# Exploring a minibinder's interface with a BLUF domain protein

We begin with a 64-residue minibinder that lays a helix and a small sheet against its target, a BLUF domain-containing protein from Flavobacteriaceae. Every structure and outcome here is a prediction, with no binding measurement behind it.

Target: MLKTICYKSQTNPVLTLIDFEALFNQTQQKNNNNNITGVLVNKNDIFFQILEGDSILLDAVYEKIKKDHRHSKITELLNKPIKQVCFKSFDIGYSVINDTETLYSLHRFVKTLQDNNIENSDFFFKIIESLLYEN

Starting binder: QIVKSLSLDSPQDAANFLRSKGYHNFAAQNGDKVYFLAYPKDKPKGKDYFYIYDEDKKILEEIQ

Here is the predicted structure of the unmutated complex.
């Protein structure tokens, strides 16, 4: 059974640039190896993550994420079964986005998905829009 | 401009083609259609392009 888990959280203020790079690489590598799709967005002191994959695996991964000291104040935004994954990885794998221009591209992409009634795309669009327009 | 339409054997081939032109992508699939947004690797010098790859017809076509 497939599911989507989506959350946002507050980055730990002690993280350095090297710590962020390590976190991004670890996330991408682990998710690619476990057939987990989605995106991780960092903007300012916020993480937003979409995880799609096997329900049992995602539950285990999410428990580890909730205990990770690199962030806090985790707010679960979505956690439900899905019929198929929304995001496909045909490029360098699981997407990590830490710049505003790429976040604008993701916003335009999700708008197209919303216009085509892709599952959960309306929810994803609203969250990404709030990330772009909040200082 | 990348291309208006192109015959390709798979959505991975479509992604590889876009990458060879200097674009990363976001992709999503709904049934036989794979939606791509191609965005340039070297921001902000380019613009985004939208494509649908039809797995049944084996055709990548630009939209909007």

The binder's helix and sheet close around F90 in a target loop, while binder R19 pairs with the neighbouring target D91. The binder's second strand makes a backbone hydrogen bond to target K88. Further across the sheet, binder F26, A28 and L37 rest on a target helix around F109, and binder D48 reaches that helix from a loop.

## Trial 1: Q12A/A28R

Q12, in the binder's helix, touches target F90 and hydrogen-bonds to its backbone. A28, on the second strand, sits against target C86, F109 and L113. The variant ranks far worse than the start and cannot be placed reliably on the target. Arginine is probably too large for the alanine's space, although losing the glutamine may also matter. We keep the starting design as the baseline.

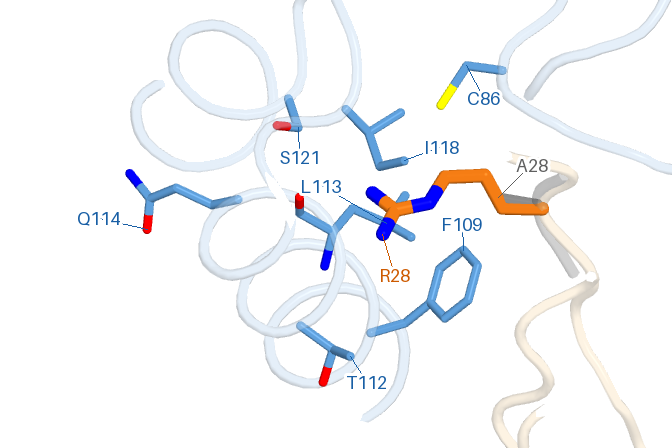
A28R is overlaid on the earlier pose near target C86, F109 and L113, with the old side chain gray, the new one orange and target residues blue. These views use one predicted model apiece and draw its polar contacts as dashes; the text goes by what most predictions agree on, which may be fewer bonds.

## Trial 2: N30K/K43R

Binder N30, on the second strand, rests on target I118, while K43, in a loop, just brushes target E101. Predicted affinity is higher, and both mutations enter the baseline. K30 keeps the I118 contact and adds hydrogen bonds to the backbone of target N116 and N117, whereas R43 finds no lasting partner. The likelier contributor is therefore the lysine, whose long side chain can bring an amine to exposed backbone carbonyls.

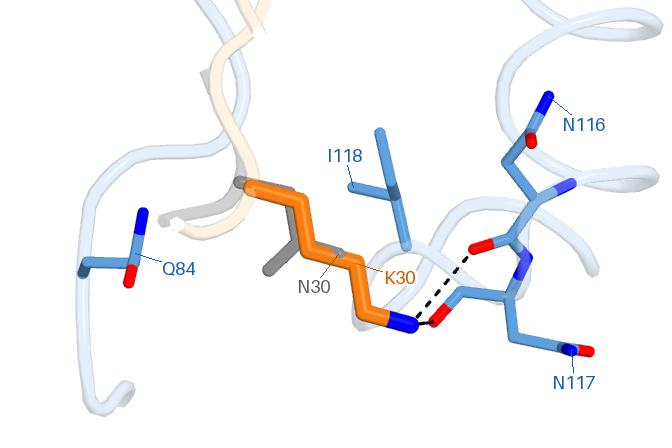
N30K is shown beside target N116, N117 and I118.

## Trial 3: R19V/D48W

Both binder residues form salt bridges, helical R19 with target D91 and loop residue D48 with target R108. They also hydrogen-bond to the target's F90 backbone and S105, respectively. This pair ranks far worse, and we leave it behind. V19 merely touches D91, while W48 lies against target I97, T102 and S105, and binder F26 loses its contacts with target I97, S105 and L106. The lost charge pairs and disturbed packing could both contribute.

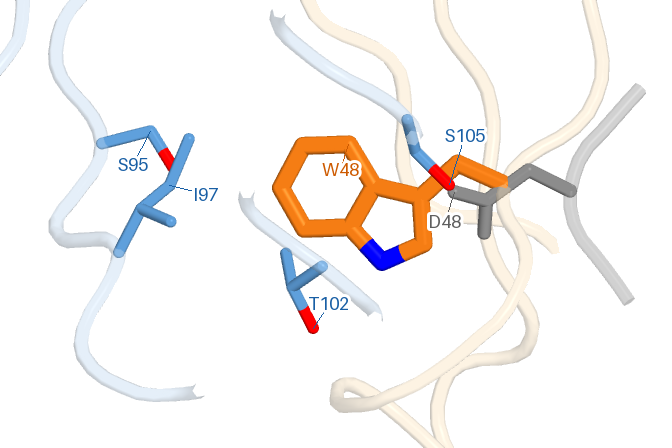
D48W appears near target I97, T102 and S105, with the old binder overlaid on the new pose.

## Trial 4: L37Y/D48E

L37, on the binder's third strand, lies across target S105, R108 and F109, and D48 bonds to the first two. The result ranks worse, so the baseline stays. Yet both new residues keep those contacts, and Y37 adds a hydrogen bond to R108. The contacts do not explain the drop, though larger side chains may fit less comfortably here.

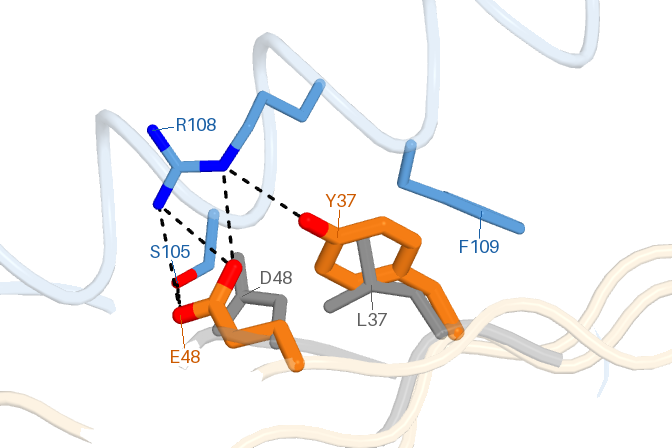
L37Y and D48E are drawn with target S105, R108 and F109.

## Trial 5: F26L/D48M

F26, on the binder's second strand, nestles among target I97, S105, L106 and F109, while D48 holds target S105 and R108. Predicted affinity is lower, and neither mutation is kept. L26 retains F109 but otherwise contacts target V39 and S95. M48 touches target T102 and S105 without the aspartate's polar bonds. Losing either the broad ring or those bonds could account for the result.

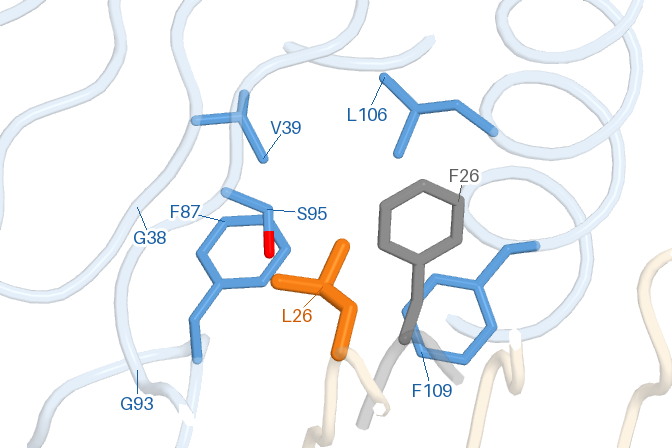
F26L is shown among target V39, S95, L106 and F109.

## Trial 6: F26H/P44D

We again change binder F26, with its contacts from target I97 to F109, this time alongside P44, a loop residue with no lasting target contact. The design ranks far worse and is dropped. H26 keeps only F109, and binder R19 and N25 lose hydrogen bonds to the target loop. A smaller, more polar ring probably suits this greasy pocket poorly, though replacing proline could also loosen the binder's loop.

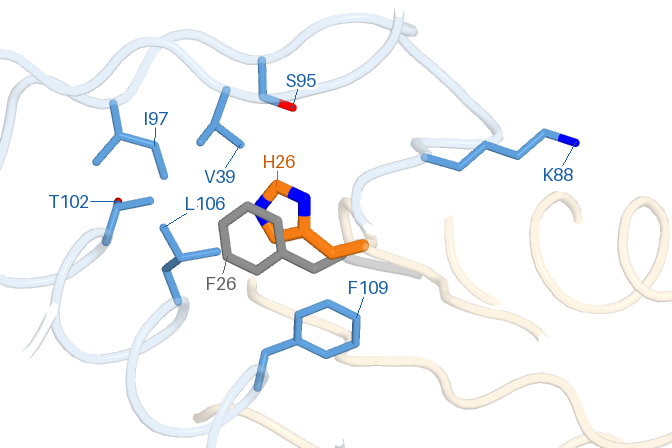
F26H is seen with target I97, L106 and F109.

## Trial 7: N16S/K45H

Neither N16 in the binder's helix nor K45 in its loop makes a persistent contact with the target. The ranking is essentially unchanged, and we stay with the baseline. S16 grazes target D91, and H45 remains unengaged. Binder Q12, R19 and H24 lose hydrogen bonds to target F90 or D91, which suggests those particular bonds are dispensable.

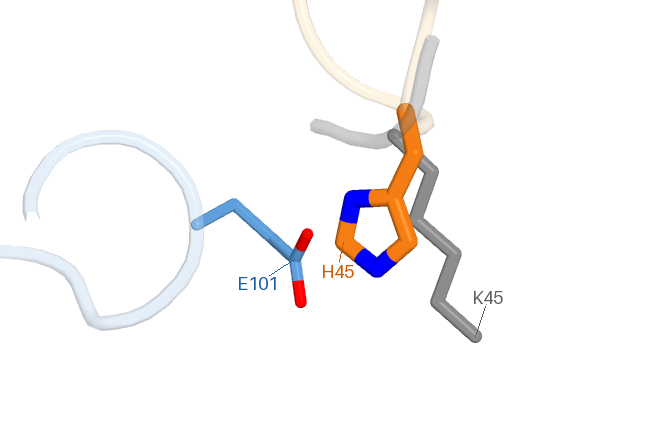
K45H is drawn with target E101.

## Trial 8: A28R/L37V

Binder A28 touches target F109 and L113, and L37, one strand over, touches target S105, R108 and F109. Predicted affinity is far lower, so the baseline holds. No dependable binding arrangement emerges. Both variants carrying A28R behave this way, pointing to a bulky charge in a tight, nonpolar space, although neither tests it alone.

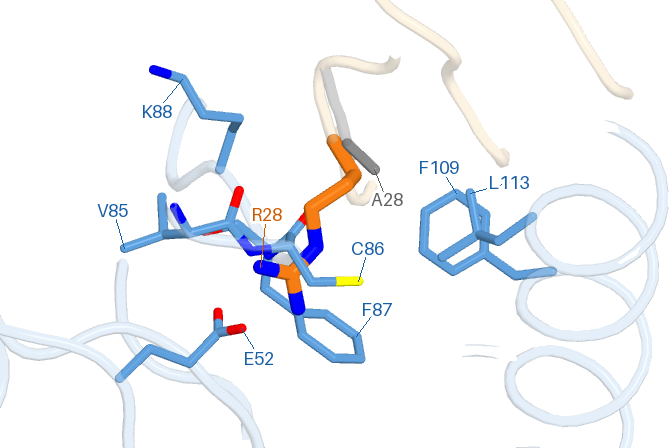
A28R is overlaid on the earlier pose near target C86, F87, F109 and L113.

## Trial 9: L37Q/D48E

We return to binder L37 and D48, which share target S105 and R108, with the leucine also reaching F109. This combination ranks far worse and is set aside. E48 preserves the polar bonds, while Q37 hydrogen-bonds to the S105 backbone but leaves R108. Trial 4 also carries D48E, so glutamine fares worse than tyrosine at position 37. The likely lesson is that nonpolar coverage matters more here than an added hydrogen bond.

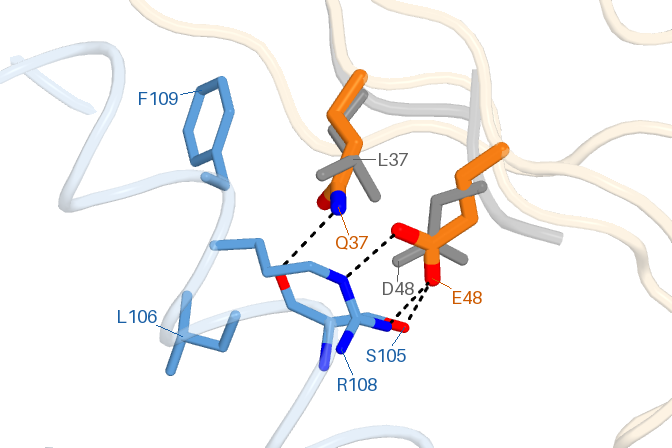
L37Q and D48E are shown against target S105, L106, R108 and F109.

## Trial 10: N25Y/K30S

On the binder's second strand, N25 bonds through its backbone to target D91, and K30 engages target N116, N117 and I118. Predicted affinity stays about level, and the baseline is retained. Y25 hydrogen-bonds to D91, while the short S30 only skims N116 and I118. A gain at one position may offset a loss at the other, but we cannot separate them.

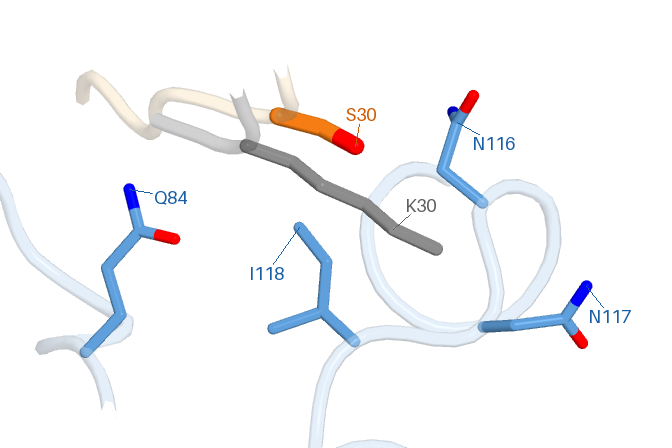
K30S appears beside target N116, N117 and I118.

## Trial 11: P11Y/D48Y

P11, in the binder's helix, leans on target F90, while D48 makes its bonds to target S105 and R108. The variant ranks far worse and goes no further. Its placement is too uncertain for us to read new contacts. Either tyrosine could crowd the interface, and Y48 also removes the negative charge facing R108.

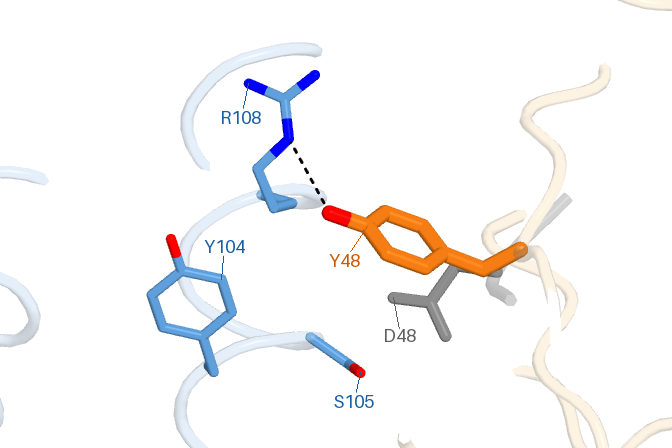
D48Y is drawn with target Y104, S105 and R108.

## Trial 12: V34K/F36W

V34 and F36, on the binder's third strand, both press against target F90. Predicted affinity is much lower, leaving the baseline in place. There is no trustworthy model of this complex. Plausibly, a charge and a larger ring spoil the snug, nonpolar pocket that receives F90.

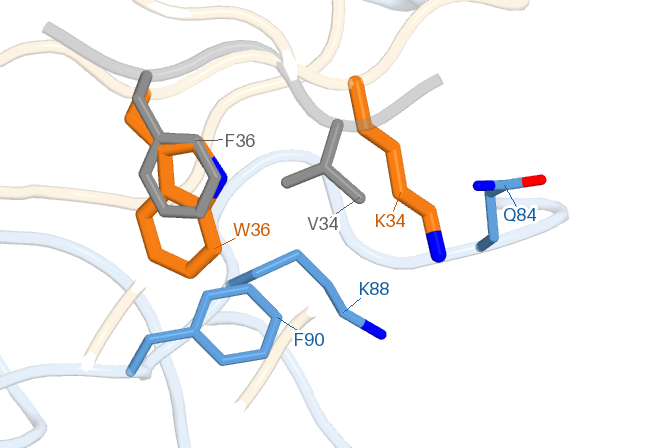
V34K and F36W are overlaid on the earlier pose near target Q84, K88 and F90.

## Trial 13: H24Y/A27L

On the binder's second strand, H24 hydrogen-bonds to target D91. A27 pairs backbone to backbone with target K88 and touches both K88 and F90. The pair ranks far worse and is not adopted. With no reliable pose, we can only infer that leucine may push the paired backbones apart, and the tyrosine could share the blame.

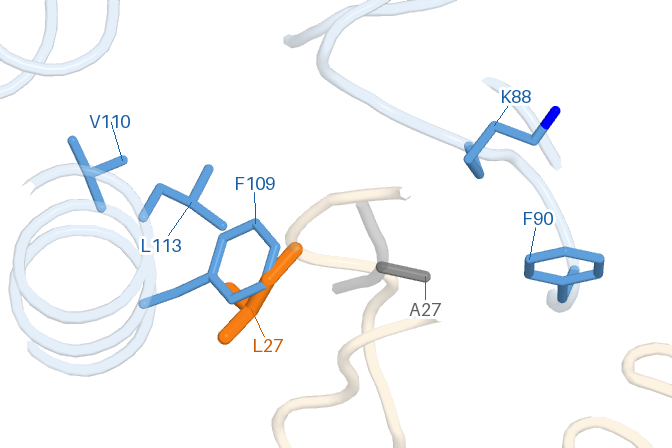
A27L is overlaid on the earlier pose near target K88, F90 and F109.

## Trial 14: P11A/N25F

Binder P11 contacts target F90 from the helix, and N25 offers a backbone hydrogen bond to target D91 from the second strand. This design ranks better and becomes the baseline. A11 still touches F90, and F25 now joins it there. Binder Q12 switches its hydrogen bond to D91, and Q29 gains one to target K88. Fuller nonpolar enclosure of F90 is a reasonable explanation, though neither mutation is tested alone.

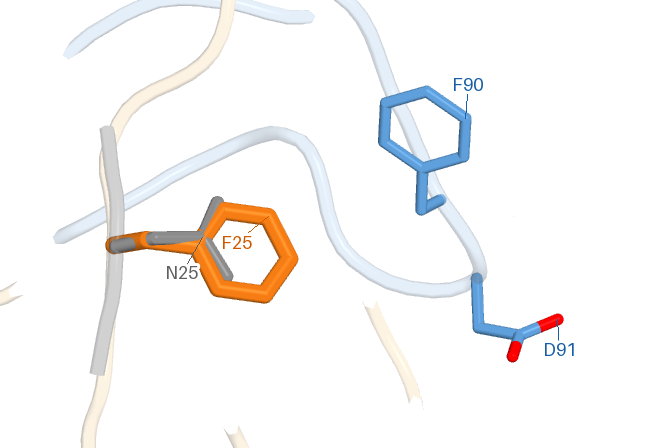
N25F is shown next to target F90 and D91.

## Trial 15: Q12F/Y39T

Binder Q12 now touches target F90 and hydrogen-bonds to D91, while Y39, on the third strand, covers target T102 and S105. Predicted affinity is lower, so we keep neither change. F12 contacts F90 and D91 without the hydrogen bond, binder R19 loses its salt bridge, and T39 scarcely reaches S105. The cost may come from poorer polar pairing at D91, thinner coverage of the target helix, or both.

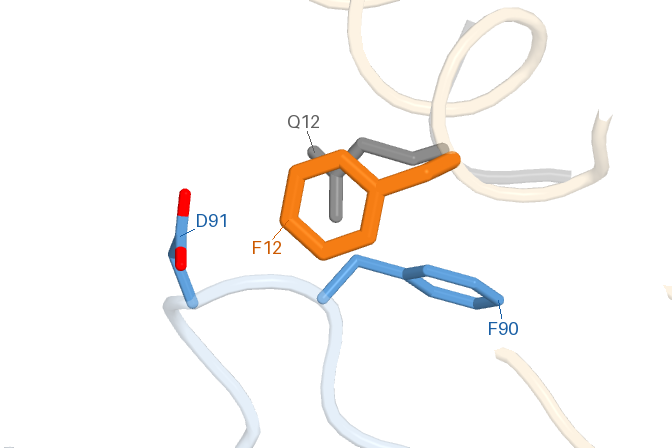
Q12F is seen alongside target F90 and D91.

## Trial 16: Y35F/F50L

Y35, on the binder's third strand, touches target T112 and N116 and hydrogen-bonds to the latter. F50, on the fourth strand, rests on target R108. The variant ranks better, and we carry both mutations forward. F35 keeps its packing without the hydroxyl, L50 settles on T112, and binder R43 gains a hydrogen bond to target T102. A better nonpolar fit around T112 may be responsible.

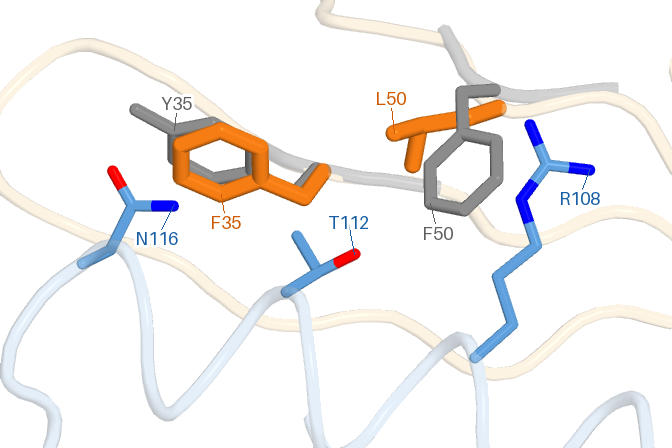
Y35F and F50L are drawn with target R108, T112 and N116.

## What this target wants from a binder

The best design comes from trial 16. It carries P11A/N25F/N30K/Y35F/K43R/F50L and ranks far better than the start, with a confidently predicted interface.

Final binder: QIVKSLSLDSAQDAANFLRSKGYHFFAAQKGDKVFFLAYPKDRPKGKDYLYIYDEDKKILEEIQ

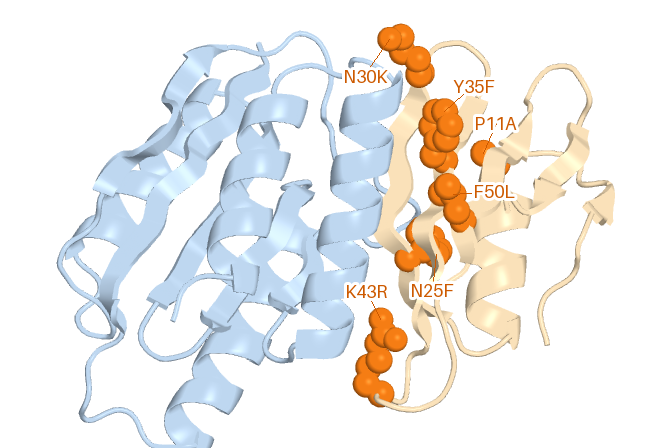
The whole final complex shows the target in pale blue and the binder in pale orange, with side chains that differ from the start as orange spheres.

The predictions favor a nonpolar pocket around target F90, built from small binder residues at 11, 15 and 27, valine at 34, and phenylalanines at 25 and 36. At its rim, they favor polar partners for target D91, supplied by Q12 and R19, with the backbone of A27 paired to target K88.

Against the target helix, the preferred binder has phenylalanine at 26, alanine at 28 and leucine at 37 around target F109. Binder Y39 covers target T102 and S105, and binder F35 and L50 meet target T112. At the edges, long basic side chains at 30 and 43 supply hydrogen bonds. Aspartate is the safest choice at 48, where it bonds to target S105. Every variant replacing it ranks worse, although its salt bridge to R108 is absent from the final model.

The predictions disfavor bulk at binder positions 27 and 28, charge or crowding in the pocket for F90, and polar replacements at 26 and 37. Because the mutations come in pairs, these assignments remain inferences, but together they suggest preserving the close nonpolar fit at the centre and adding hydrogen bonds around its edge.